Student: One lysine on this target, nicotinamidase from Malacoplasma iowae, is ringed by our nanobody's acidic and aromatic side chains. Here are both chains, numbered sequentially rather than by an antibody scheme.

Target: MSENKVNKFYKENSALIVVDMQNDFYVGGSLEVNGIQNILKPLKILIEKAILENVKIIFTKDNHPSNHISFSKWPKHCIKSTFGSLIIDDLNQYKKDLIVHKGEEKDIENYSCFFNGNDFSELKYFLENNKINNLYFCGVAGEYCVKFSALDAKKFNFNVFLIKNAICCIDKTFDLNLIDKEIKVI

Starting nanobody: QVQLQESGGGLVQPGGSLRLSCAASGFTVSSYDMSWVRQAPGEGREWVSSILKRRGLTFYAKSVKGRFTIARDNVKNTLYLLMDSLKSDDTAVYYCAKFDDSSRSLRVSWGQGTQVTVSS

Backbone model:
């Protein structure tokens, strides 16, 4: 029996990757991404569709030591074991198939969620073990963690989709379409 | 060759003002994220302010917001820190830093620093 008008959003063998939706990046946080509140509703819709379609749901987190190298460039943010590092409360209700930590080594900036320090994070192994080849990215910041994660995903031969209305950039003139010709912005 | 040279430090009374300069060579200041970081005697480095490449969005530490202004002059290829309402707690060596995100690892280039001393 065919289901007329049922449109699946996610391709088969997909994961949704929710990048760095943490208190220090959210409204009132130490490194607030301006306008981030505007992606919350689209982001919830994406997660709920992923649950309905049995798509793996992965959250990533900056989890910095108190003396992290990034604090020479940015305000202190997402320090491990602090409120600032926690995923925002509005997203706690959702099942998370994996939580990926990055940026835990003092002298190494990990914008990409595929790495933690000089080593691979848990992400690559999780994706391989679940035979995932389509990755959908949302979250913050579009020109930093989202961009570098997407570029690494492409290098590892994943099909990469950026969900524009659920990505927030620090610079509002940043064009997600210019990241890479093979990365699809939907 | 990347070089950063700070200047404009000195001795100043509380409430005074200074302008620090960071003359850059070997790169264009508007093409990289840049910051001012300070270090007081016996303490770790403390981030002060940053200016991002592209549109030049700025960020300030809470301790200096409203008193300090980061700026750049693309013609002179120079980064500035305009410091007003100086306090004794602002006494430190001030360094400018250039950030290169082109590789997987963040690369930081530091200047040699300029001393700011606020005392009555």
């Amino acid at each position: 029996m065919s289901e007329n008008k049922v449109n699946k959003f996610y391709k088969e063998n997909s994961a949704l990757i929710v990048v760095d939706m943490q208190n220090d990046f959210y409204v009132g946080g130490s490194l607030e991404v301006n306008g981030i509140q505007n992606i919350l509703k689209p982001l919830k819709i994406l997660i709920e569709k992923a649950i309905l379609e049995n798509v793996k749901i992965i959250f990533t987190k900056d989890n910095h030591p108190s003396n992290h190298i990034s604090f020479s460039k940015w305000p202190k943010h997402c320090i491990k074991s602090t409120f600032g590092s926690l995923i925002i409360d509005d997203l706690n209700q959702y099942k998370k198939d994996l939580i990926v930590h990055k940026g835990e080594e003092k002298d190494i900036e990990n914008y990409s969620c595929f790495f933690n320090g000089n080593d691979f994070s848990e992400l690559k192994y999780f994706l391989e073990n679940n035979k995932i080849n389509n990755l959908y990215f949302c979250g913050v910041a579009g020109e930093y963690c989202v961009k570098f994660s997407a570029l690494d995903a492409k290098k590892f031969n994943f099909n990469v989709f950026l969900i524009k209305n659920a990505i927030c950039c620090i610079d509002k003139t940043f064009d997600l379409n210019l990241i890479d010709k093979e990365i699809k912005v939907i | 060759q990347v070089q950063l040279q700070e200047s404009g430090g000195g001795l100043v009374q509380p409430g005074g003002s200074l302008r620090l300069s960071c003359a850059a060579s070997g790169f264009t200041v508007s093409s990289y994220d840049m910051s001012w970081v300070r270090q007081a005697p016996g303490e770790g480095r403390e981030w002060v302010s940053s200016i991002l490449k592209r549109r030049g969005l700025t960020f300030y530490a809470k301790s200096v917001k409203g008193r300090f202004t980061i700026a750049r002059d693309n013609v002179k290829n120079t980064l500035y820190l305009l410091m007003d309402s100086l306090k004794s707690d602002d006494t430190a060596v001030y360094y400018c830093a250039k950030f290169d995100d082109s590789s997987r690892s963040l690369r930081v280039s530091w200047g040699q620093g300029t001393q700011v001393t606020v005392s009555s």

How do they fit together?

Tutor: That lysine is K73, which forms salt bridges with binder D33 and D101. The nanobody's framework W47 lies along the target from S72 to P75. CDR2 reaches target W74 and the loop around I170, while CDR3 extends toward target Y111 and F115. All structures and outcomes here are computed, and none has been confirmed by experiment.

Student: Take the start as the baseline, our best design so far. If it acquires L52H, which way would binding move?

Tutor: Sharply downward, the prediction says. L52 in CDR2 rests against target W74. Histidine still meets W74 and adds target Y144, but its neighbours rearrange: binder F59 trades target W74 for I170, and binder L57 loses I170. A polar ring probably unsettles this hydrophobic cluster.

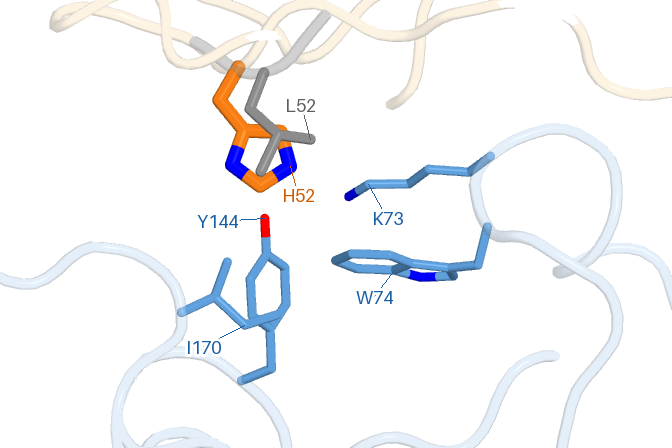
L52H, with the old side chain in gray, the new in orange, and target K73, W74, Y144 and I170 in blue. In every panel, a dashed line is a polar contact in that particular model; the text goes by what most predictions agree on, which may be fewer bonds.

Student: Is binding diminished in the D101T variant?

Tutor: No, it is predicted to be about the same. D101 in CDR3 pairs with target K73 and leans on Y111. Threonine gives up the salt bridge, keeps Y111 and adds target F148, so the aromatic contact may offset the lost charge. With no gain, the baseline keeps D101.

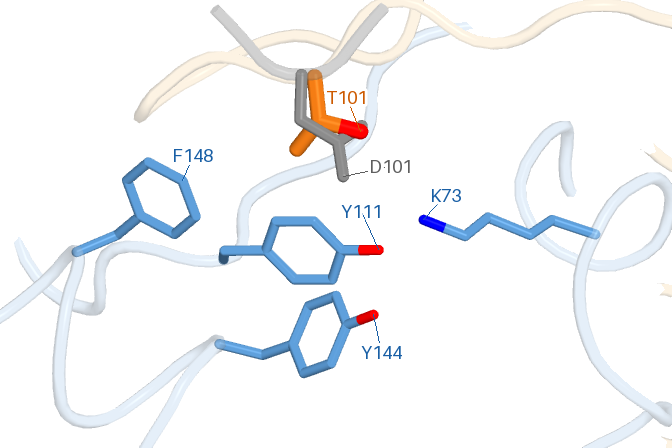
D101T beside target K73, Y111, Y144 and F148.

Student: How's binding affected by V108Y?

Tutor: Negatively, in the model. Valine and tyrosine at this CDR3 position both touch target I69, so the larger ring finds no new partner. The contacts don't explain the drop.

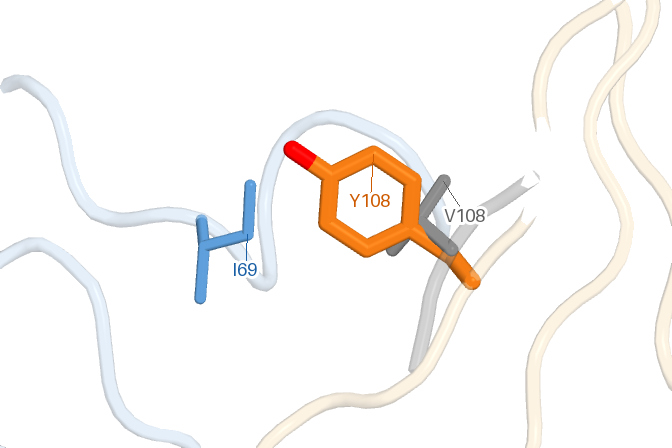
V108Y next to target I69.

Student: Suppose the baseline acquires L57I. Where would binding go?

Tutor: Upward, by the prediction. Both isomers sit against target I170 and D171 from CDR2. The differences appear in CDR3, where D101 gains a hydrogen bond to target Y111 and S103 meets target F148. Isoleucine branches closer to the backbone, which may seat the whole nanobody a little differently. L57I joins the baseline.

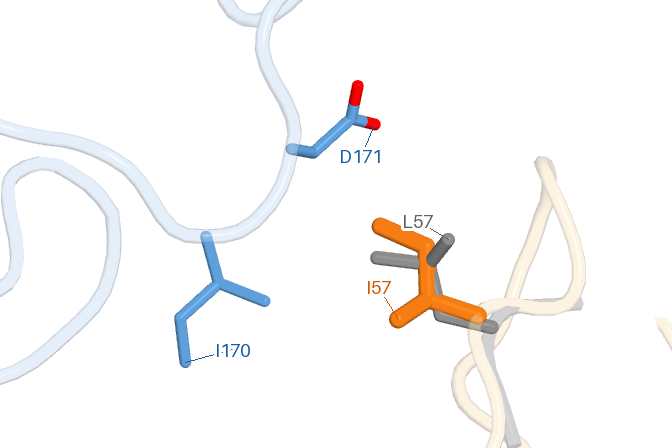
L57I against target I170 and D171.

Student: Does D101P diminish binding?

Tutor: Yes, predicted binding is diminished. Aspartate holds target K73 and Y111, whereas proline makes no lasting contact. Binder D33 also loses a hydrogen bond to target Y144, although binder R54 picks up target D171 and F174. Since threonine does without the salt bridge, the likelier cost is losing Y111 or constraining the loop.

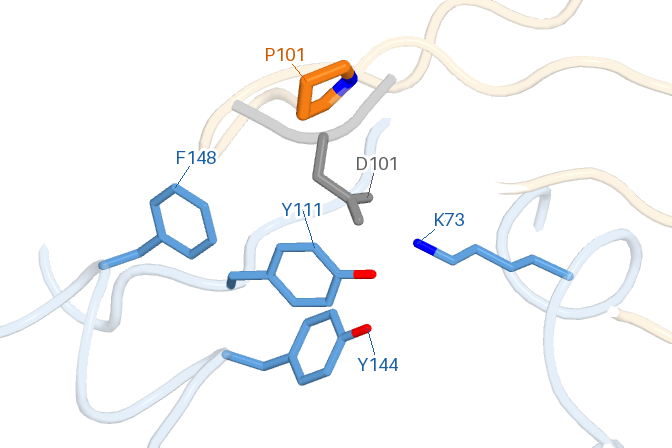
D101P with target K73, Y111, Y144 and F148.

Student: What does L52N do to binding?

Tutor: It is expected to weaken it greatly. Asparagine leaves target W74 and only grazes Y144. The bond from binder D101 to target Y111 goes too, as does the contact of binder S103 with target F148. Together with histidine, this suggests that W74 favors a nonpolar partner here.

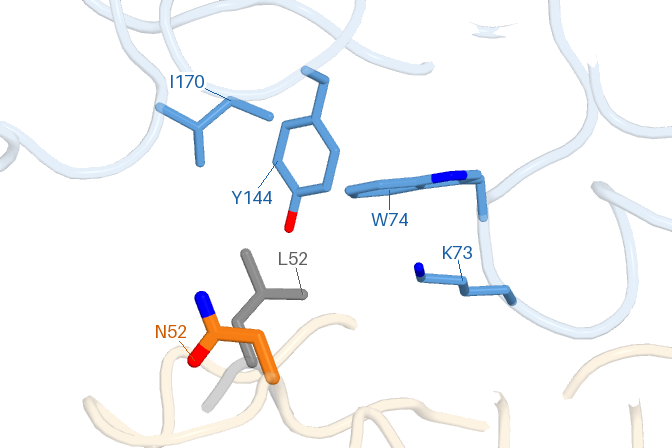
L52N among target K73, W74, Y144 and I170.

Student: If the next step is R104V, which direction does binding take?

Tutor: Downward, as modelled. R104 in CDR3 lies against target F115, with its positive charge near target K155. Valine removes that likely repulsion, but loses F115 and merely brushes target I108, E109 and N110. The lost contact may outweigh the relief.

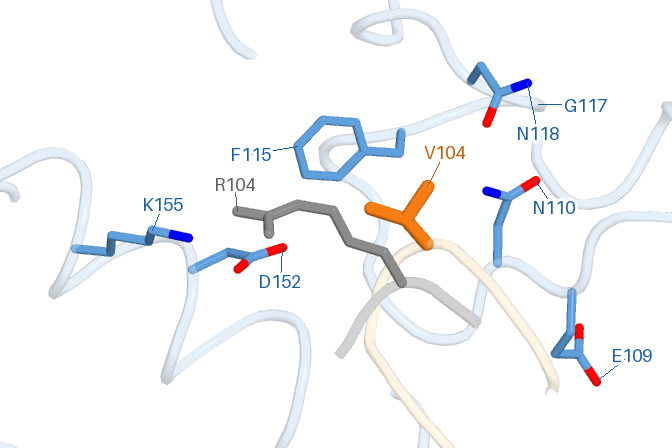
R104V near target E109, N110, F115 and K155.

Student: Is binding diminished with R104N?

Tutor: No, it is predicted to be enhanced. Asparagine stays against target F115 without placing a like charge near K155. Set beside valine, this suggests that removing the charge helps provided the F115 contact survives. The baseline now carries L57I and R104N.

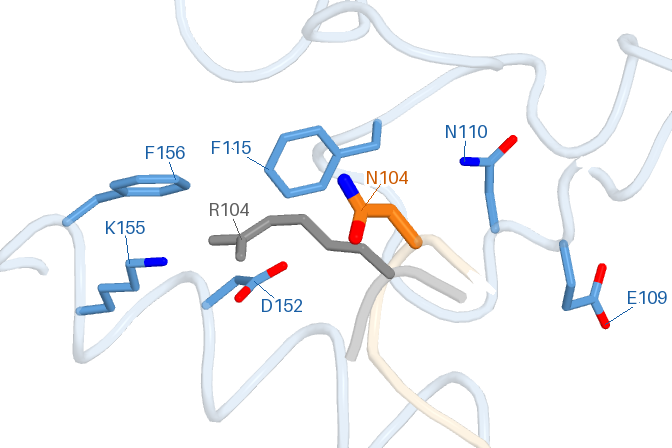
R104N near target F115, D152, K155 and F156.

Student: How's binding affected by R54Y?

Tutor: Positively, according to the model. R54 in CDR2 touches target D171 and F174 in the starting design, but has no stable partner in the current baseline. Tyrosine nestles among target E143, Y144, D171 and F174 and hydrogen bonds to K147, while binder R55 loses a hydrogen bond to target T173. A rigid ring with a polar tip seems well suited to this partly aromatic, partly charged patch. This mutation is carried forward too.

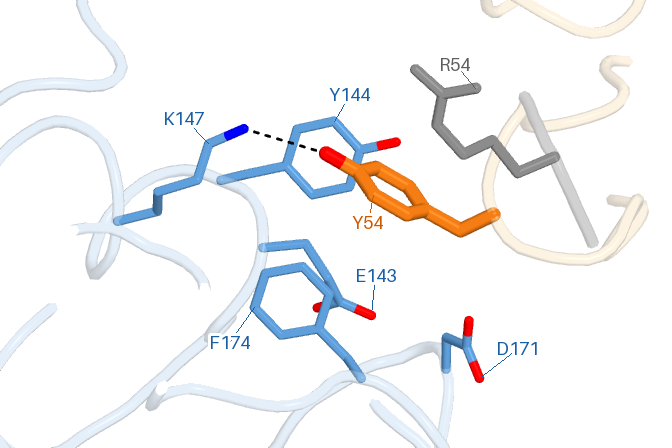
R54Y, with the old binder laid onto the new pose, among target E143, Y144, K147, D171 and F174.

Student: Were this baseline to acquire I57K, which way would binding move?

Tutor: A long way down, in the prediction. Lysine keeps target I170 but loses D171, despite their opposite charges. Across the interface, binder D101 lets go of target K73 and Y111. A long, flexible side chain may fail to hold the seating that isoleucine supports.

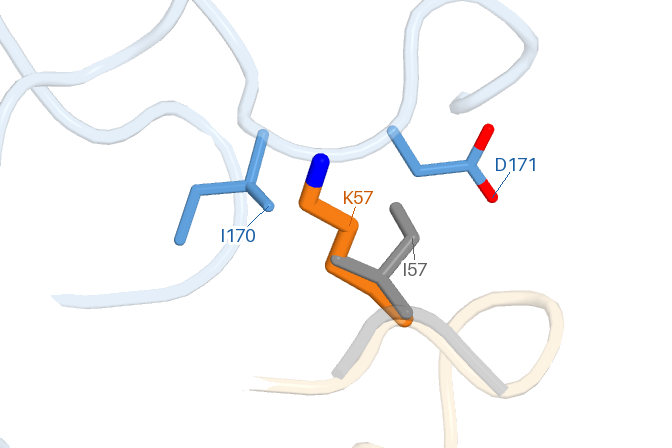
I57K beside target I170 and D171.

Student: Is binding weaker in the F59T variant?

Tutor: Yes, it is computed to be much weaker. F59 in CDR2 spans target L31 and W74, and threonine holds neither, probably being too short. Binder L52 loses target I170, binder Y54 loses target Y144, and binder D101 loses its hydrogen bond to target Y111. Binder R55 regains its bond to target T173, evidently without compensating.

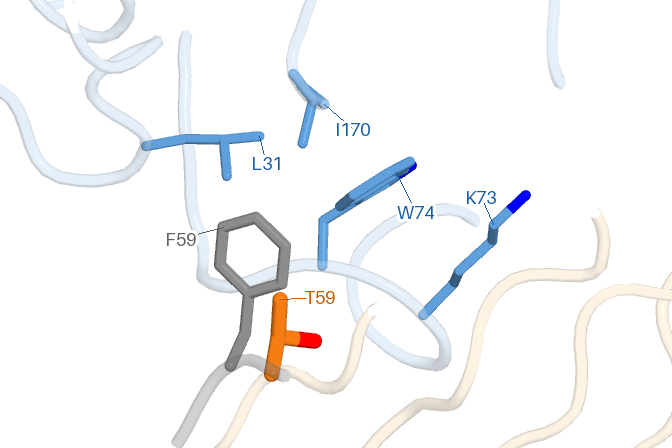
F59T with target L31, K73, W74 and I170.

Student: How does binding respond to I57T?

Tutor: Very negatively, the model says. Threonine retains target I170 but drops D171, and binder Y54 loses target E143, Y144 and K147. Threonine branches where isoleucine does, so branching alone appears insufficient without the nonpolar bulk.

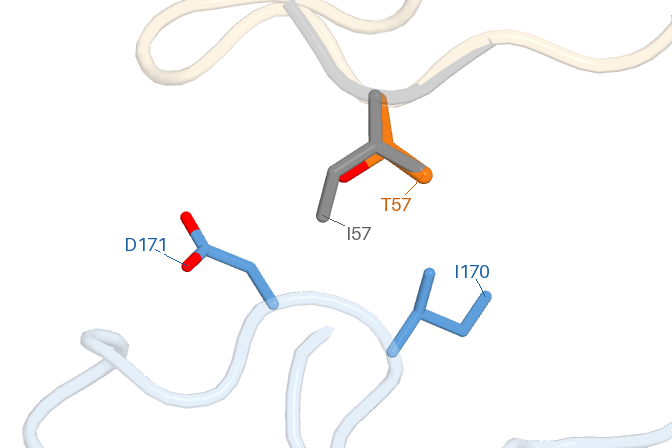
I57T beside target I170 and D171.

Student: And if I57L restores the original leucine, where would binding head?

Tutor: Steeply downward, as predicted. Leucine still touches target I170 and D171, and binder Y54 gains a hydrogen bond to the backbone of target E143. But binder D101 loses its bonds to target K73 and Y111, and binder S103 loses its backbone pairing with Y111. The local contacts don't explain this, though it again hints that shape here influences how CDR3 lands.

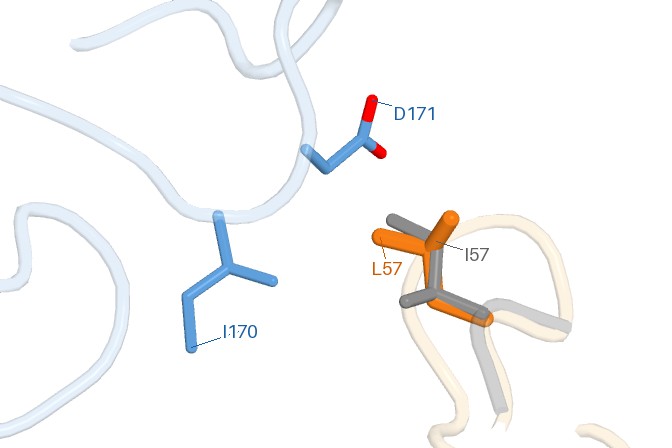
I57L against target I170 and D171.

Student: Does the S35L mutation diminish binding?

Tutor: Yes, severely, in the model. S35 in CDR1 hydrogen bonds to the backbone of target S72. With leucine, the nanobody cannot be placed reliably, so its new contacts are unknown. Leucine lacks the hydroxyl and may crowd a close approach.

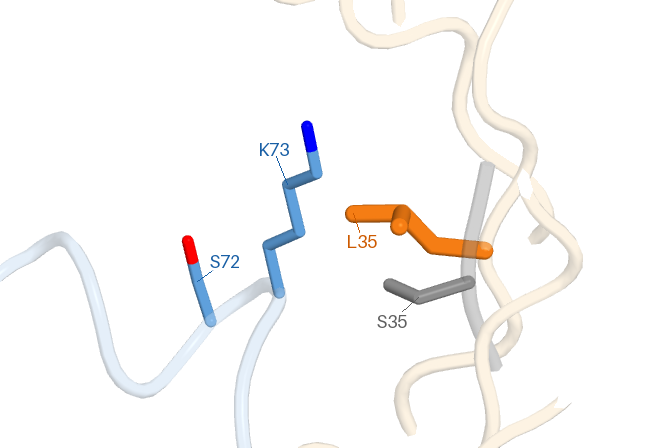
S35L near target S72 and K73.

Student: How's binding affected by F59P?

Tutor: Negatively, with a large predicted loss. Proline abandons target L31 and W74. Binder L52 slips off target I170, and binder D101 and S103 lose their hydrogen bonds to target Y111. Proline may distort the backbone, but the missing aromatic ring would account for both this and threonine.

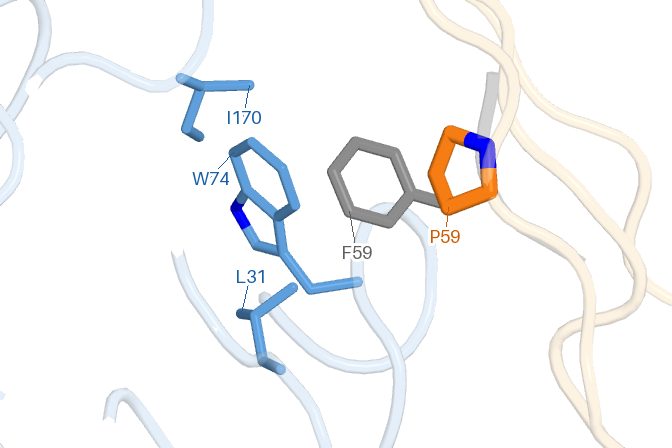
F59P with target L31, W74 and I170.

Student: Imagine the baseline takes on S35M. Which way would binding go?

Tutor: It is expected to fall a long way. Methionine cannot replace serine's hydrogen bond to target S72, and again no trustworthy arrangement emerges. Its flexibility offers no rescue, which suggests that this position needs small size, a hydroxyl, or both.

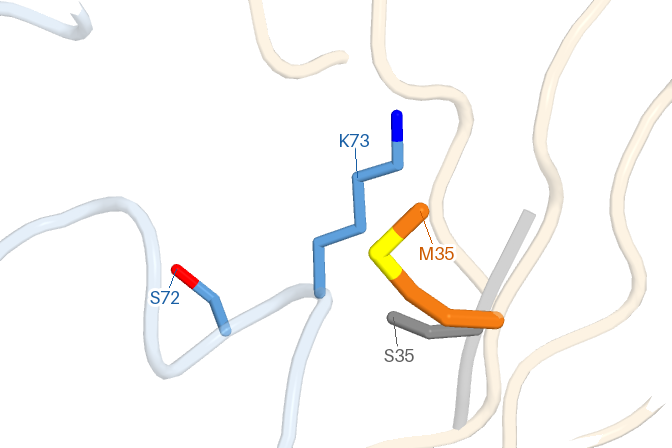
S35M near target S72 and K73.

Student: Is binding diminished in the R55L variant?

Tutor: Yes, modelled binding is greatly diminished. R55 in CDR2 lies along target D171 and T173, and leucine keeps only D171. Binder D101 loses its hydrogen bond to target Y111, and binder S103 its backbone bonds to target Y111 and S112. Arginine's reach and charge probably suit this polar, acidic edge better.

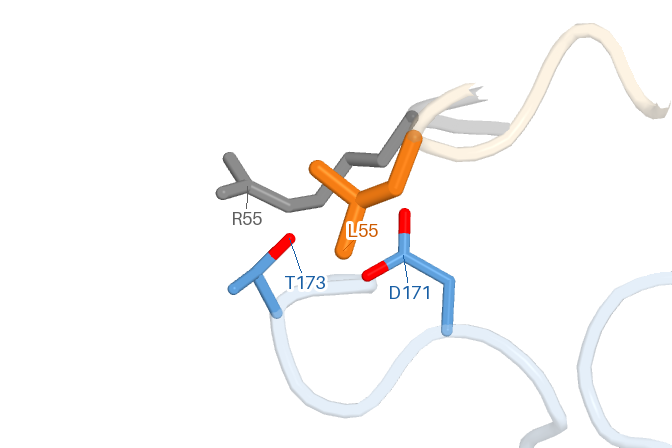
R55L next to target D171 and T173.

Student: What effect does I57N have on binding?

Tutor: A strongly negative one, by the prediction. Like threonine, asparagine keeps target I170 and loses D171, while binder Y54 parts from target E143, Y144 and K147. Small polar residues here seem unable to support the nearby tyrosine.

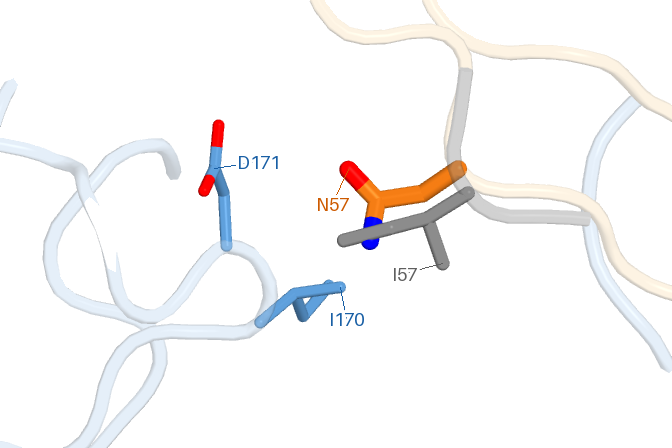
I57N beside target I170 and D171.

Student: Which design comes out best overall?

Tutor: The one carrying R54Y, L57I and R104N. It is predicted to bind far better than the start, with a confidently modelled interface.

Its sequence is: QVQLQESGGGLVQPGGSLRLSCAASGFTVSSYDMSWVRQAPGEGREWVSSILKYRGITFYAKSVKGRFTIARDNVKNTLYLLMDSLKSDDTAVYYCAKFDDSSNSLRVSWGQGTQVTVSS

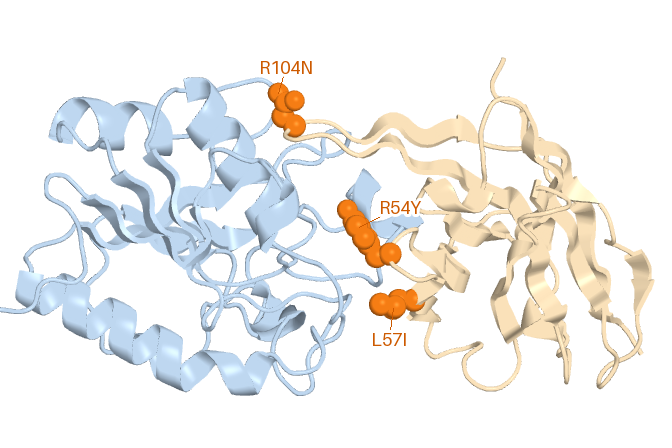
The whole final complex, with the target in pale blue, the binder in pale orange, and the side chains changed by R54Y, L57I and R104N as orange spheres.

Student: So what does this target want from a binder?

Tutor: The predictions favor a close fit around target S72 to P75. The binder supplies it through W47 and F99, with S35 and S50 bonding to the target backbone and D33 and D101 pairing with target K73. Of these, only 35 and 101 are varied here. Position 35 favors serine over bulky nonpolar residues, while 101 accepts threonine in the starting design but later fares worse with proline.

In CDR2, they favor leucine at 52, isoleucine at 57 and phenylalanine at 59, covering the hydrophobic surface of target L31, W74 and I170. Tyrosine at 54 suits the patch around target Y144 and F174, and arginine at 55 suits target D171 and T173. In CDR3, they favor backbone pairing with target E109, Y111 and S112, valine over tyrosine at 108, and a neutral residue at 104 that still reaches target F115.

They argue against polar replacements in the hydrophobic cluster, removing the ring at binder position 59, and placing positive charge near target K155. At binder position 57, even the change from isoleucine to leucine is predicted to be costly.